# Designing a minibinder for an acyl-CoA thioesterase

The target is an acyl-CoA thioesterase from a Verrucomicrobiota bacterium.

Target sequence: MRFNPAMFCHRMRVTYADCTIGNHVYYSRYLDFLEAARGELFRSLGHPFLAWQERGVIFPVLEARLRYHQPARYDDELAVHIEVAALRRAFLTLAYRVERAADGALLLEAETRHVCTSLDEKPRRIPPELADALEPHWRPIAEPLHDPPTEIED

Starting binder: MSYLEKLNKELRYEIARLAEELKEKGLKERTAEVKDDDGKRRAIVIVRKDENGNWEVTVFFIR

Backbone model:
């Protein structure tokens, strides 16, 4: 494991609303957990998403990749670890690990890829002050979790 | 509200459906489109089982 002293962790508890009748968190509900974690990360940096949205800047999700190891269940406390996997002029990739707090079990690994846009979703440069705040959380990709899809060409 | 909530509900359904199909038929990968109420594509979902037996989901969001 690489050491990143700026690595952020968001904690949450699984409720019945997150679960199937069989007491497993719905696979897609993890997307909401990831969203909460990145919102808390941006807030912790002094750059809450709402403030950016009020200034006409949003970060739509282009792609999410999730690898499921073990299910989360009702009343589990989750530790959602998040770091910056890639930071480009207009693009941001976040990497996540979701662990059960009680036993340290790895439940999920994930990545989300985002584009910075105006409210009408036209791409734009990530504001420099935000890029500067994100950079300490950036770890160089030493061993990618997923190969990015190859674009076929223009 | 909640184009995201509607989309997440449809994603939940499609992910579960594809995973069951993979189990039933012994398949490694399946893909589905997620459409809104007007029939417009909003996402492409890929469900697969990797070589370690872990479920993997990829979602491409269409704007």
């Amino acid at each position: 494991m690489r050491f990143n002293p700026a690595m952020f962790c968001h904690r949450m508890r699984v409720t019945y609303a997150d679960c199937t009748i069989g007491n497993h968190v719905y696979y897609s509900r993890y997307l909401d957990f990831l969203e909460a974690a990145r919102g808390e990360l941006f807030r912790s940096l002094g750059h809450p998403f709402l403030a950016w949205q009020e200034r006409g800047v949003i970060f739509p999700v282009l792609e999410a990749r999730l690898r499921y190891h073990q299910p989360a269940r009702y009343d589990d406390e989750l530790a959602v670890h998040i770091e910056v996997a890639a930071l480009r002029r207009a693009f941001l990739t976040l990497a996540y690990r979701v662990e059960r707090a009680a036993d340290g079990a790895l439940l999920l690994e994930a990545e989300t890829r985002h584009v910075c846009t105006s409210l009408d979703e036209k791409p734009r440069r990530i504001p420099p002050e935000l890029a500067d705040a994100l950079e300490p959380h950036w770890r160089p990709i030493a061993e990618p979790l997923h190969d990015p899809p190859t674009e076929i060409e223009d | 509200m909640s184009y995201l909530e509607k989309l997440n509900k449809e994603l939940r359904y499609e992910i579960a459906r594809l995973a069951e199909e993979l189990k039933e038929k012994g398949l490694k990968e399946r893909t589905a489109e997620v459409k809104d109420d007007d029939g417009k594509r909003r996402a492409i979902v890929i469900v697969r089982k990797d070589e370690n037996g872990n479920w993997e989901v990829t979602v491409f969001f269409i704007r």

All structures and binding effects here are computed estimates, untested by experiment.

## R12→K/E56→Q/F60→G

Problem: Binder R12 lies against target Y26, E56 forms a salt bridge with target R67, and F60 rests on target E63. Is predicted binding preserved, improved or reduced following R12→K/E56→Q/F60→G?

Solution: Reduced. K12 still meets Y26, but Q56 touches R67 without a salt bridge, and G60 hardly reaches the target. Losing either the charge pair or the ring could be responsible.

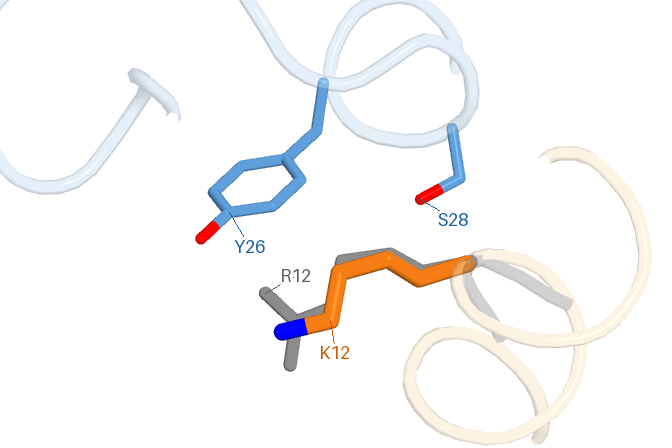
R12→K beside target Y26 and S28, with the old side chain gray, the new one orange and target residues blue. Dashes in these pictures mark polar contacts in a single prediction; the description keeps to bonds found in a majority of the models.

## E56→D

Problem: Binder E56, on strand 3, pairs with target R67. Is E56→D expected to at least match the parent, the best design so far?

Solution: No, it falls short. The salt bridge survives, so the contacts do not explain the drop. Perhaps the shorter aspartate reaches R67 less comfortably.

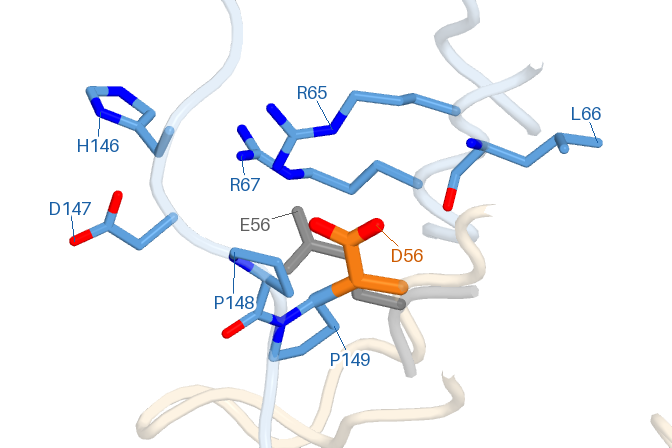
E56→D near target R65, L66 and R67.

## D50→V/F61→L

Problem: Binder D50, on strand 2, also pairs with target R67. Binder F61 covers target V61, L62 and E63 and hydrogen-bonds to L62, backbone to backbone. Predict which way D50→V/F61→L shifts affinity.

Solution: Downward; predicted affinity drops sharply. No reliable complex emerges. A charge and an aromatic ring disappear together, and either might matter.

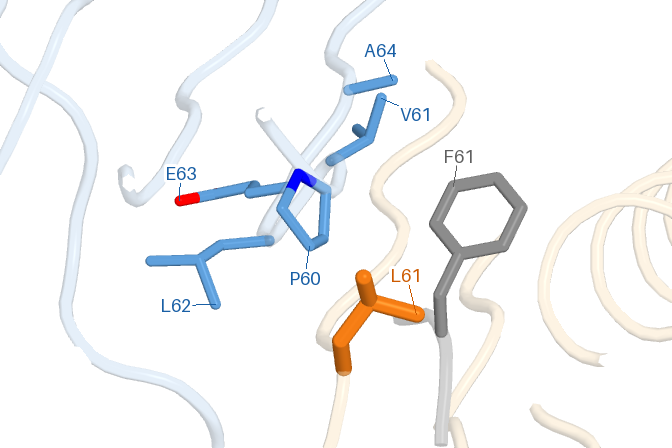
F61→L near target V61, L62 and E63.

## N8→R/I46→V/D50→N

Problem: On helix 1, binder N8 hydrogen-bonds to target D32. On strand 2, I46 has no lasting target contact and D50 pairs with target R67. Could you say whether N8→R/I46→V/D50→N is favorable for binding?

Solution: Yes, strongly favorable in the model, and this candidate becomes the parent. R8 forms salt bridges with target D32 and E35, while V46 stays off the interface and N50 only grazes R67. Elsewhere, binder N54 bonds to the backbone of target Y68, and T58 meets target E63. A long, positive side chain spanning two acids plausibly drives the gain, though it is not tested alone.

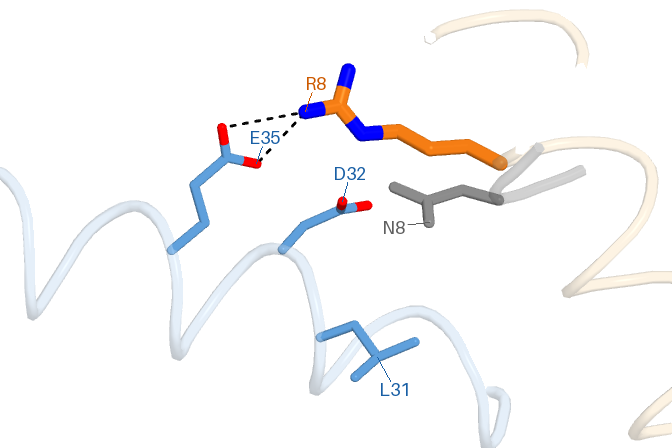
N8→R with target L31, D32 and E35.

## V59→I

Problem: Binder V59, on strand 3, shares a backbone hydrogen bond with target A64. Would the binder bind better or worse after V59→I?

Solution: Neither; predicted binding is similar, so the parent stays. I59 keeps the bond and reaches target L31. Both residues are branched and suit a strand, and the extra carbon apparently adds little.

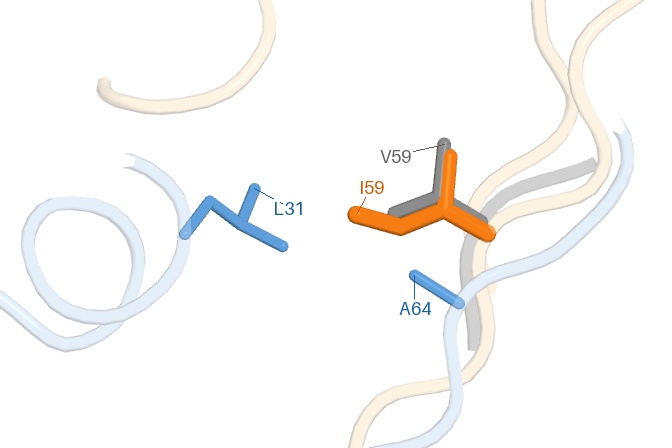
V59→I with target L31 and A64.

## F60→Y/F61→D

Problem: Binder F60 rests on target E63, and F61 covers target V61, L62 and E63. After F60→Y/F61→D, how well does this binder bind?

Solution: Probably far less well than before. The model finds no convincing placement. Aspartate puts a negative charge near E63 where a ring once packed, but the tyrosine may also contribute.

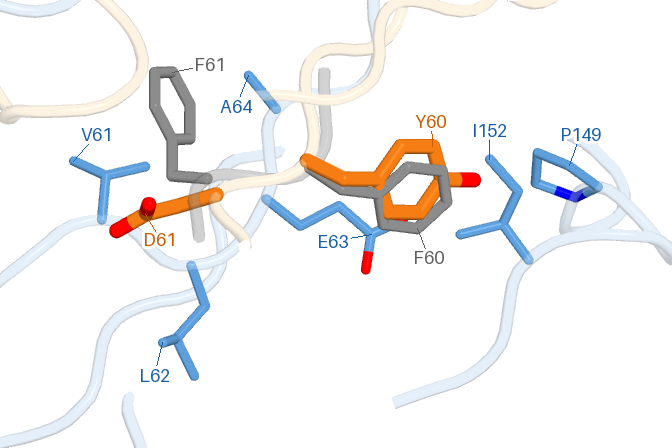
F60→Y/F61→D, laid onto the parent's pose near target V61, L62 and E63.

## R8→E/R12→Y/V59→Q

Problem: Binder R8 pairs with target D32 and E35, R12 touches target Y26, and V59 bonds to target A64. Is predicted binding preserved, improved or reduced following R8→E/R12→Y/V59→Q?

Solution: Greatly reduced, with no dependable binding mode. E8 would face two acids that repel it, a likely cause, though the other mutations cannot be excluded.

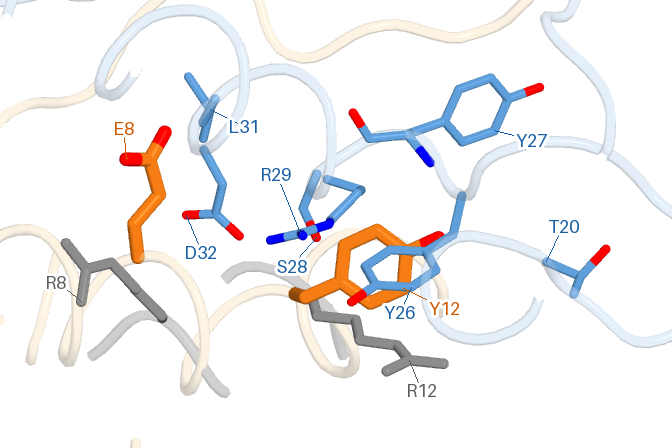
R8→E and R12→Y, laid onto the parent's pose near target Y26, S28 and D32.

## E56→K/R63→L

Problem: Binder E56 pairs with target R67 and touches target H146. Binder R63, the final residue, lies on target L62 and pairs with target E121. Does E56→K/R63→L clear the bar set by the parent?

Solution: No, it is predicted to fall far short, and its position is uncertain. Neither salt bridge can form, and lysine would bring a like charge toward R67.

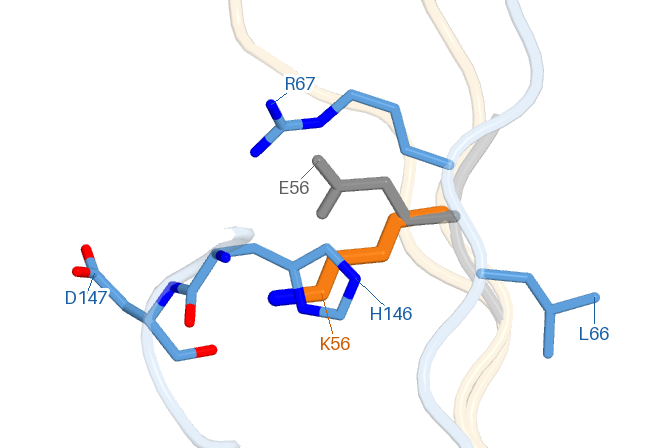
E56→K, laid onto the parent's pose near target R67 and H146.

## W55→Y/T58→Y

Problem: On strand 3, binder W55 packs against target Y27 and Y68, with a backbone bond to Y68. Binder T58 touches target E63 and R65. Predict which way W55→Y/T58→Y shifts affinity.

Solution: Downward; affinity likely drops steeply. Y55 keeps the backbone bond but loses the packing. Y58 meets target R65, D147 and P149, and binder R12 leaves target Y26 to approach the like-charged R29. The new contacts may be poor compensation for tryptophan's broad ring.

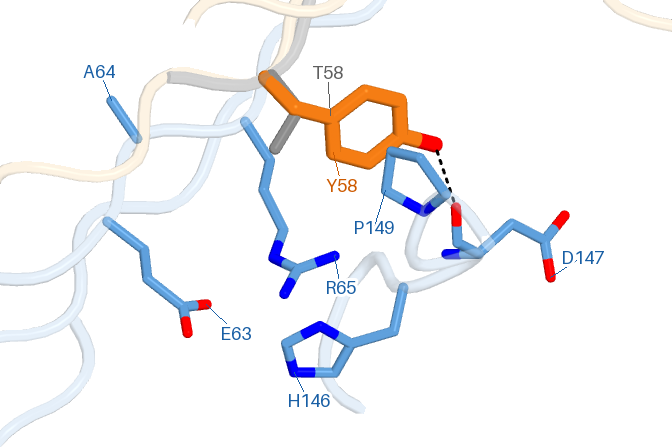
T58→Y near target E63, R65, D147 and P149.

## V57→I/F60→W/F61→L

Problem: Binder V57 bonds to the backbone of target L66 and touches target Y68, while F60 and F61 cover target V61 to E63. Is V57→I/F60→W/F61→L a favorable change?

Solution: No, it is predicted to be very unfavorable, and no trustworthy complex forms. All three side chains remain hydrophobic, which suggests that shape matters somewhere along this strand.

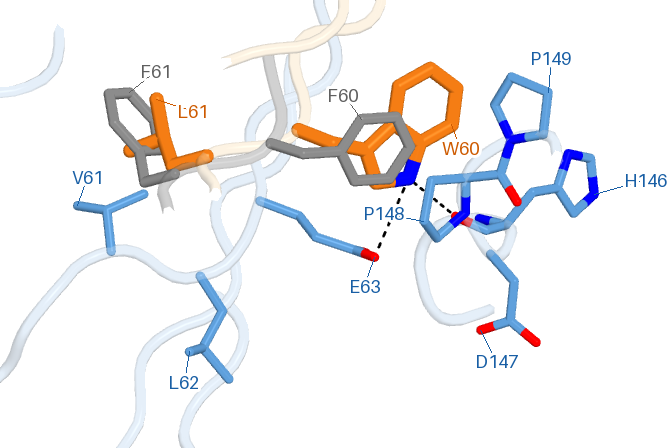
F60→W and F61→L near target V61, L62 and E63.

## F61→R/R63→V

Problem: Binder F61 covers target V61, L62 and E63, and binder R63 pairs with target E121. Would binding be better or worse after F61→R/R63→V?

Solution: Much worse, the model suggests. R61 keeps its hold on L62 and takes over the E121 salt bridge, but loses V61 and E63. V63 makes no stable contact, and the binder shifts. One arginine seemingly cannot do the work of both original residues.

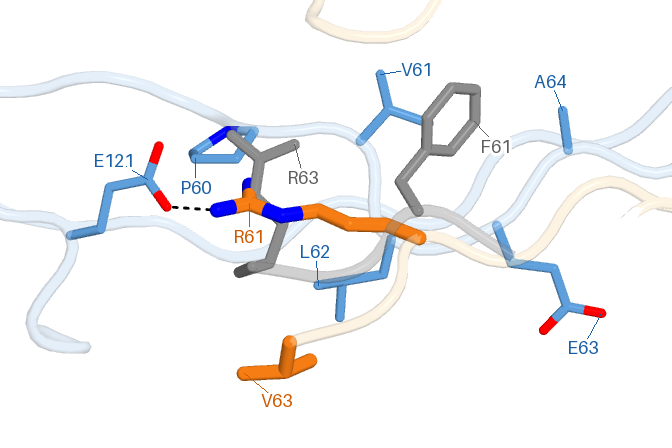
F61→R/R63→V with target V61, L62, E63 and E121.

## I15→M/I44→Y/F60→T

Problem: Binder I15, on helix 1, touches target Y27 and S28. I44, on strand 2, has no lasting target contact, and F60 rests on target E63. After I15→M/I44→Y/F60→T, how well does it bind?

Solution: Probably less well. M15 keeps both contacts and Y44 gains none. T60 only brushes the target, and binder F61 also loses E63, so the missing ring at 60 is a reasonable suspect.

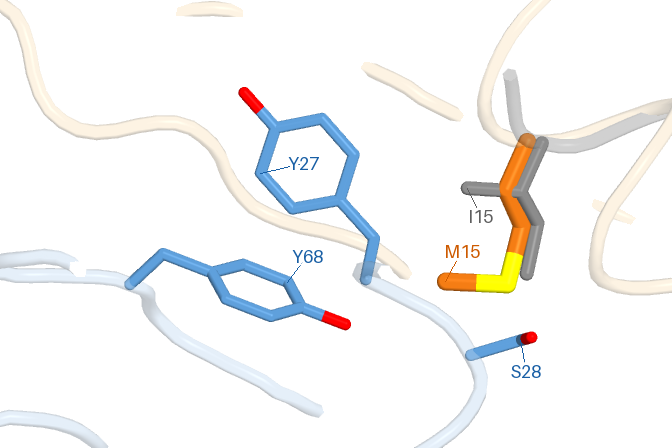
I15→M near target Y27, S28 and Y68.

## L11→Y

Problem: Binder L11, on helix 1, lightly touches target S28 and L31. Is predicted binding preserved, improved or reduced following L11→Y?

Solution: Sharply reduced, with no credible placement. Light contact need not mean spare room: tyrosine may crowd the target or disturb the binder's own packing.

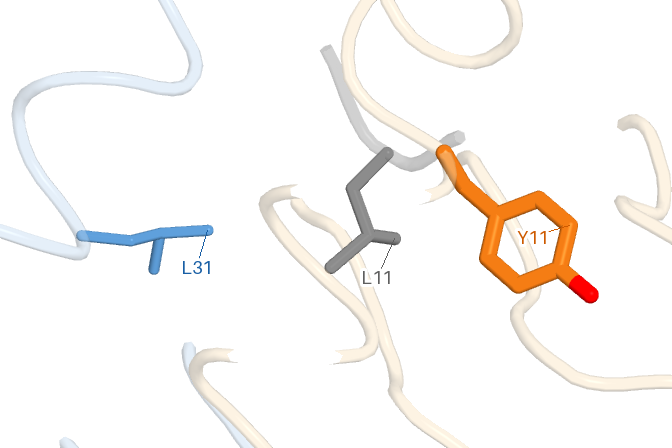
L11→Y, laid onto the parent's pose beside target L31.

## R12→W

Problem: Binder R12 lies against target Y26. Is R12→W expected to bind at least as well as the parent?

Solution: No, it falls far short. W12 touches target Y26, S28 and R29, so lost contact is not the explanation. A bulky, rigid ring may fit this surface poorly.

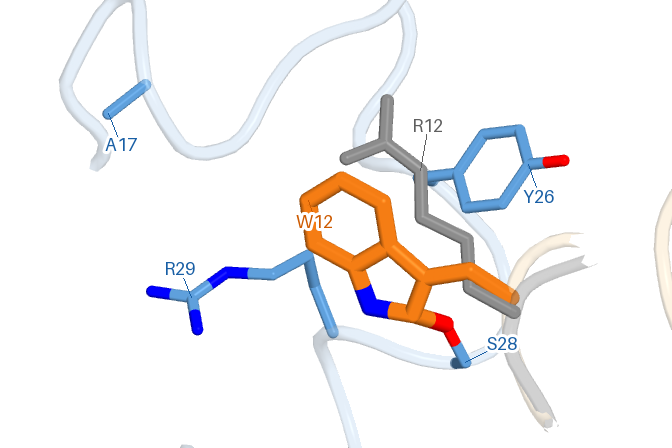
R12→W with target Y26, S28 and R29.

## R8→M/F61→D

Problem: Binder R8 pairs with target D32 and E35, and F61 covers target V61 to E63. Predict which way R8→M/F61→D shifts affinity.

Solution: Downward; affinity likely falls a long way. M8 touches target S28 and L31 but cannot form salt bridges. D61 only skims target L62, and binder R63 loses target E121. Both the helix and the strand appear to loosen.

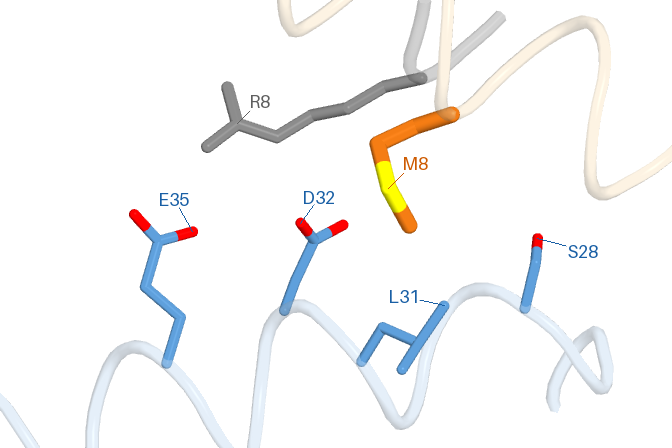
R8→M with target S28, L31, D32 and E35.

## R8→K/I15→Y/A19→P

Problem: Along helix 1, binder R8 pairs with target D32 and E35, I15 touches target Y27 and S28, and A19 meets Y27. Could you say whether R8→K/I15→Y/A19→P is favorable?

Solution: No, it is modeled as highly unfavorable, without a settled pose. Proline tends to break helices and tyrosine adds bulk, so this says little about lysine, which keeps the charge.

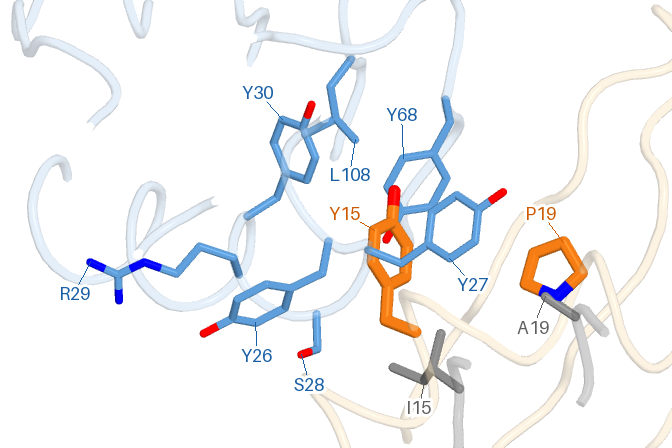
I15→Y and A19→P, laid onto the parent's pose near target Y27 and S28.

## A19→M

Problem: Binder A19 touches target Y27. Would binding be better or worse after A19→M?

Solution: Better, by prediction, and this candidate becomes the parent. M19 packs against Y27, while binder I15 lets go of it. Methionine suits a helix, and its flexible side chain probably covers the ring more fully than alanine can.

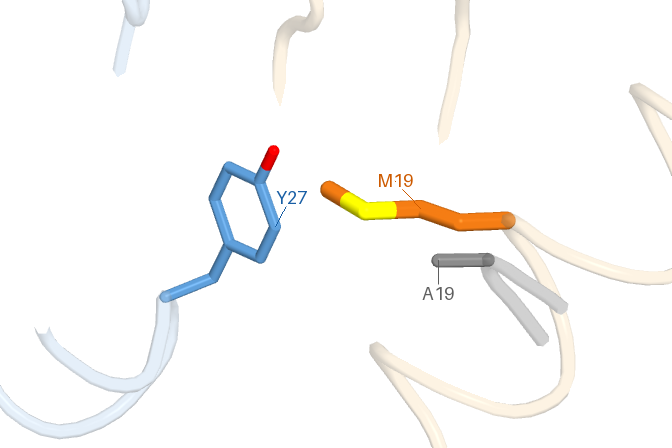
A19→M beside target Y27.

## R12→E/N54→L

Problem: Binder R12 lies against target Y26, and N54, on strand 3, hydrogen-bonds to the backbone of target Y68. After R12→E/N54→L, how well does it bind?

Solution: Probably better than before, and both mutations carry forward. E12 touches target Y26 and Y27 and hydrogen-bonds to the backbone of Y27 and S28 and to the S28 side chain. L54 trades its bond for packing against target R67 and H69. Binder I15 regains Y27 as W55 loses it. Glutamate can accept hydrogen bonds from backbone amides, which arginine's side chain cannot, but leucine may share the credit.

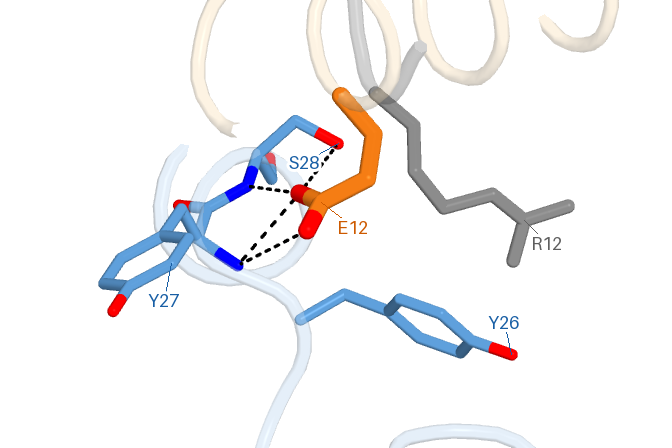
R12→E with target Y26, Y27 and S28.

## F60→Y

Problem: Binder F60 rests on target E63. Is predicted binding preserved, improved or reduced following F60→Y?

Solution: Greatly reduced. Y60 instead meets target R65 and D147 to P149, and bonds to the backbone of target H146. The binder shifts, and its R8 and E12 lose their bonds involving the S28 main-chain or side-chain region they held before, although E12 gains one to target H24. The added hydroxyl may favor a poorer overall placement.

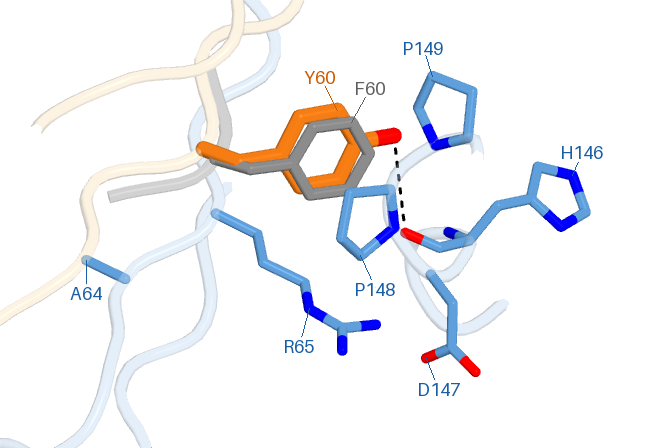
F60→Y near target R65 and H146 to P149, with the old binder laid onto the new pose.

## What this target wants

The best design carries N8→R/R12→E/A19→M/I46→V/D50→N/N54→L. It is predicted to bind far better than the start, with a confidently modeled interface.

Final binder: MSYLEKLRKELEYEIARLMEELKEKGLKERTAEVKDDDGKRRAIVVVRKNENGLWEVTVFFIR

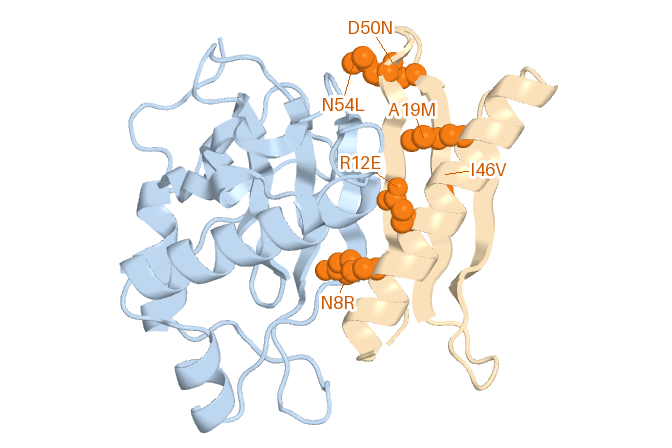
The final complex, with the target pale blue, the binder pale orange and side chains changed from the start as orange spheres.

The predictions favor a strand that pairs with the target's own: binder W55, V57, V59 and F61 make backbone bonds to target Y68, L66, A64 and L62, respectively. They favor tryptophan at 55, valine or isoleucine at 59, and phenylalanine at 60 and 61, although 55 and 61 change only alongside other positions. Binder E56 and R63 supply opposite charges for target R67 and E121, and leucine fits at 54.

On helix 1, they favor arginine at 8 facing target D32 and E35, glutamate at 12 bonding to target Y27 and S28, and hydrophobic I15 and M19 against Y27.

They disfavor large rings at binder 11 and 12, shortening E56, and even an added hydroxyl on F60. Candidates that reverse the charge at 8 or 56, or put proline in the helix, also fare poorly. Extra contacts alone do not ensure better predicted binding.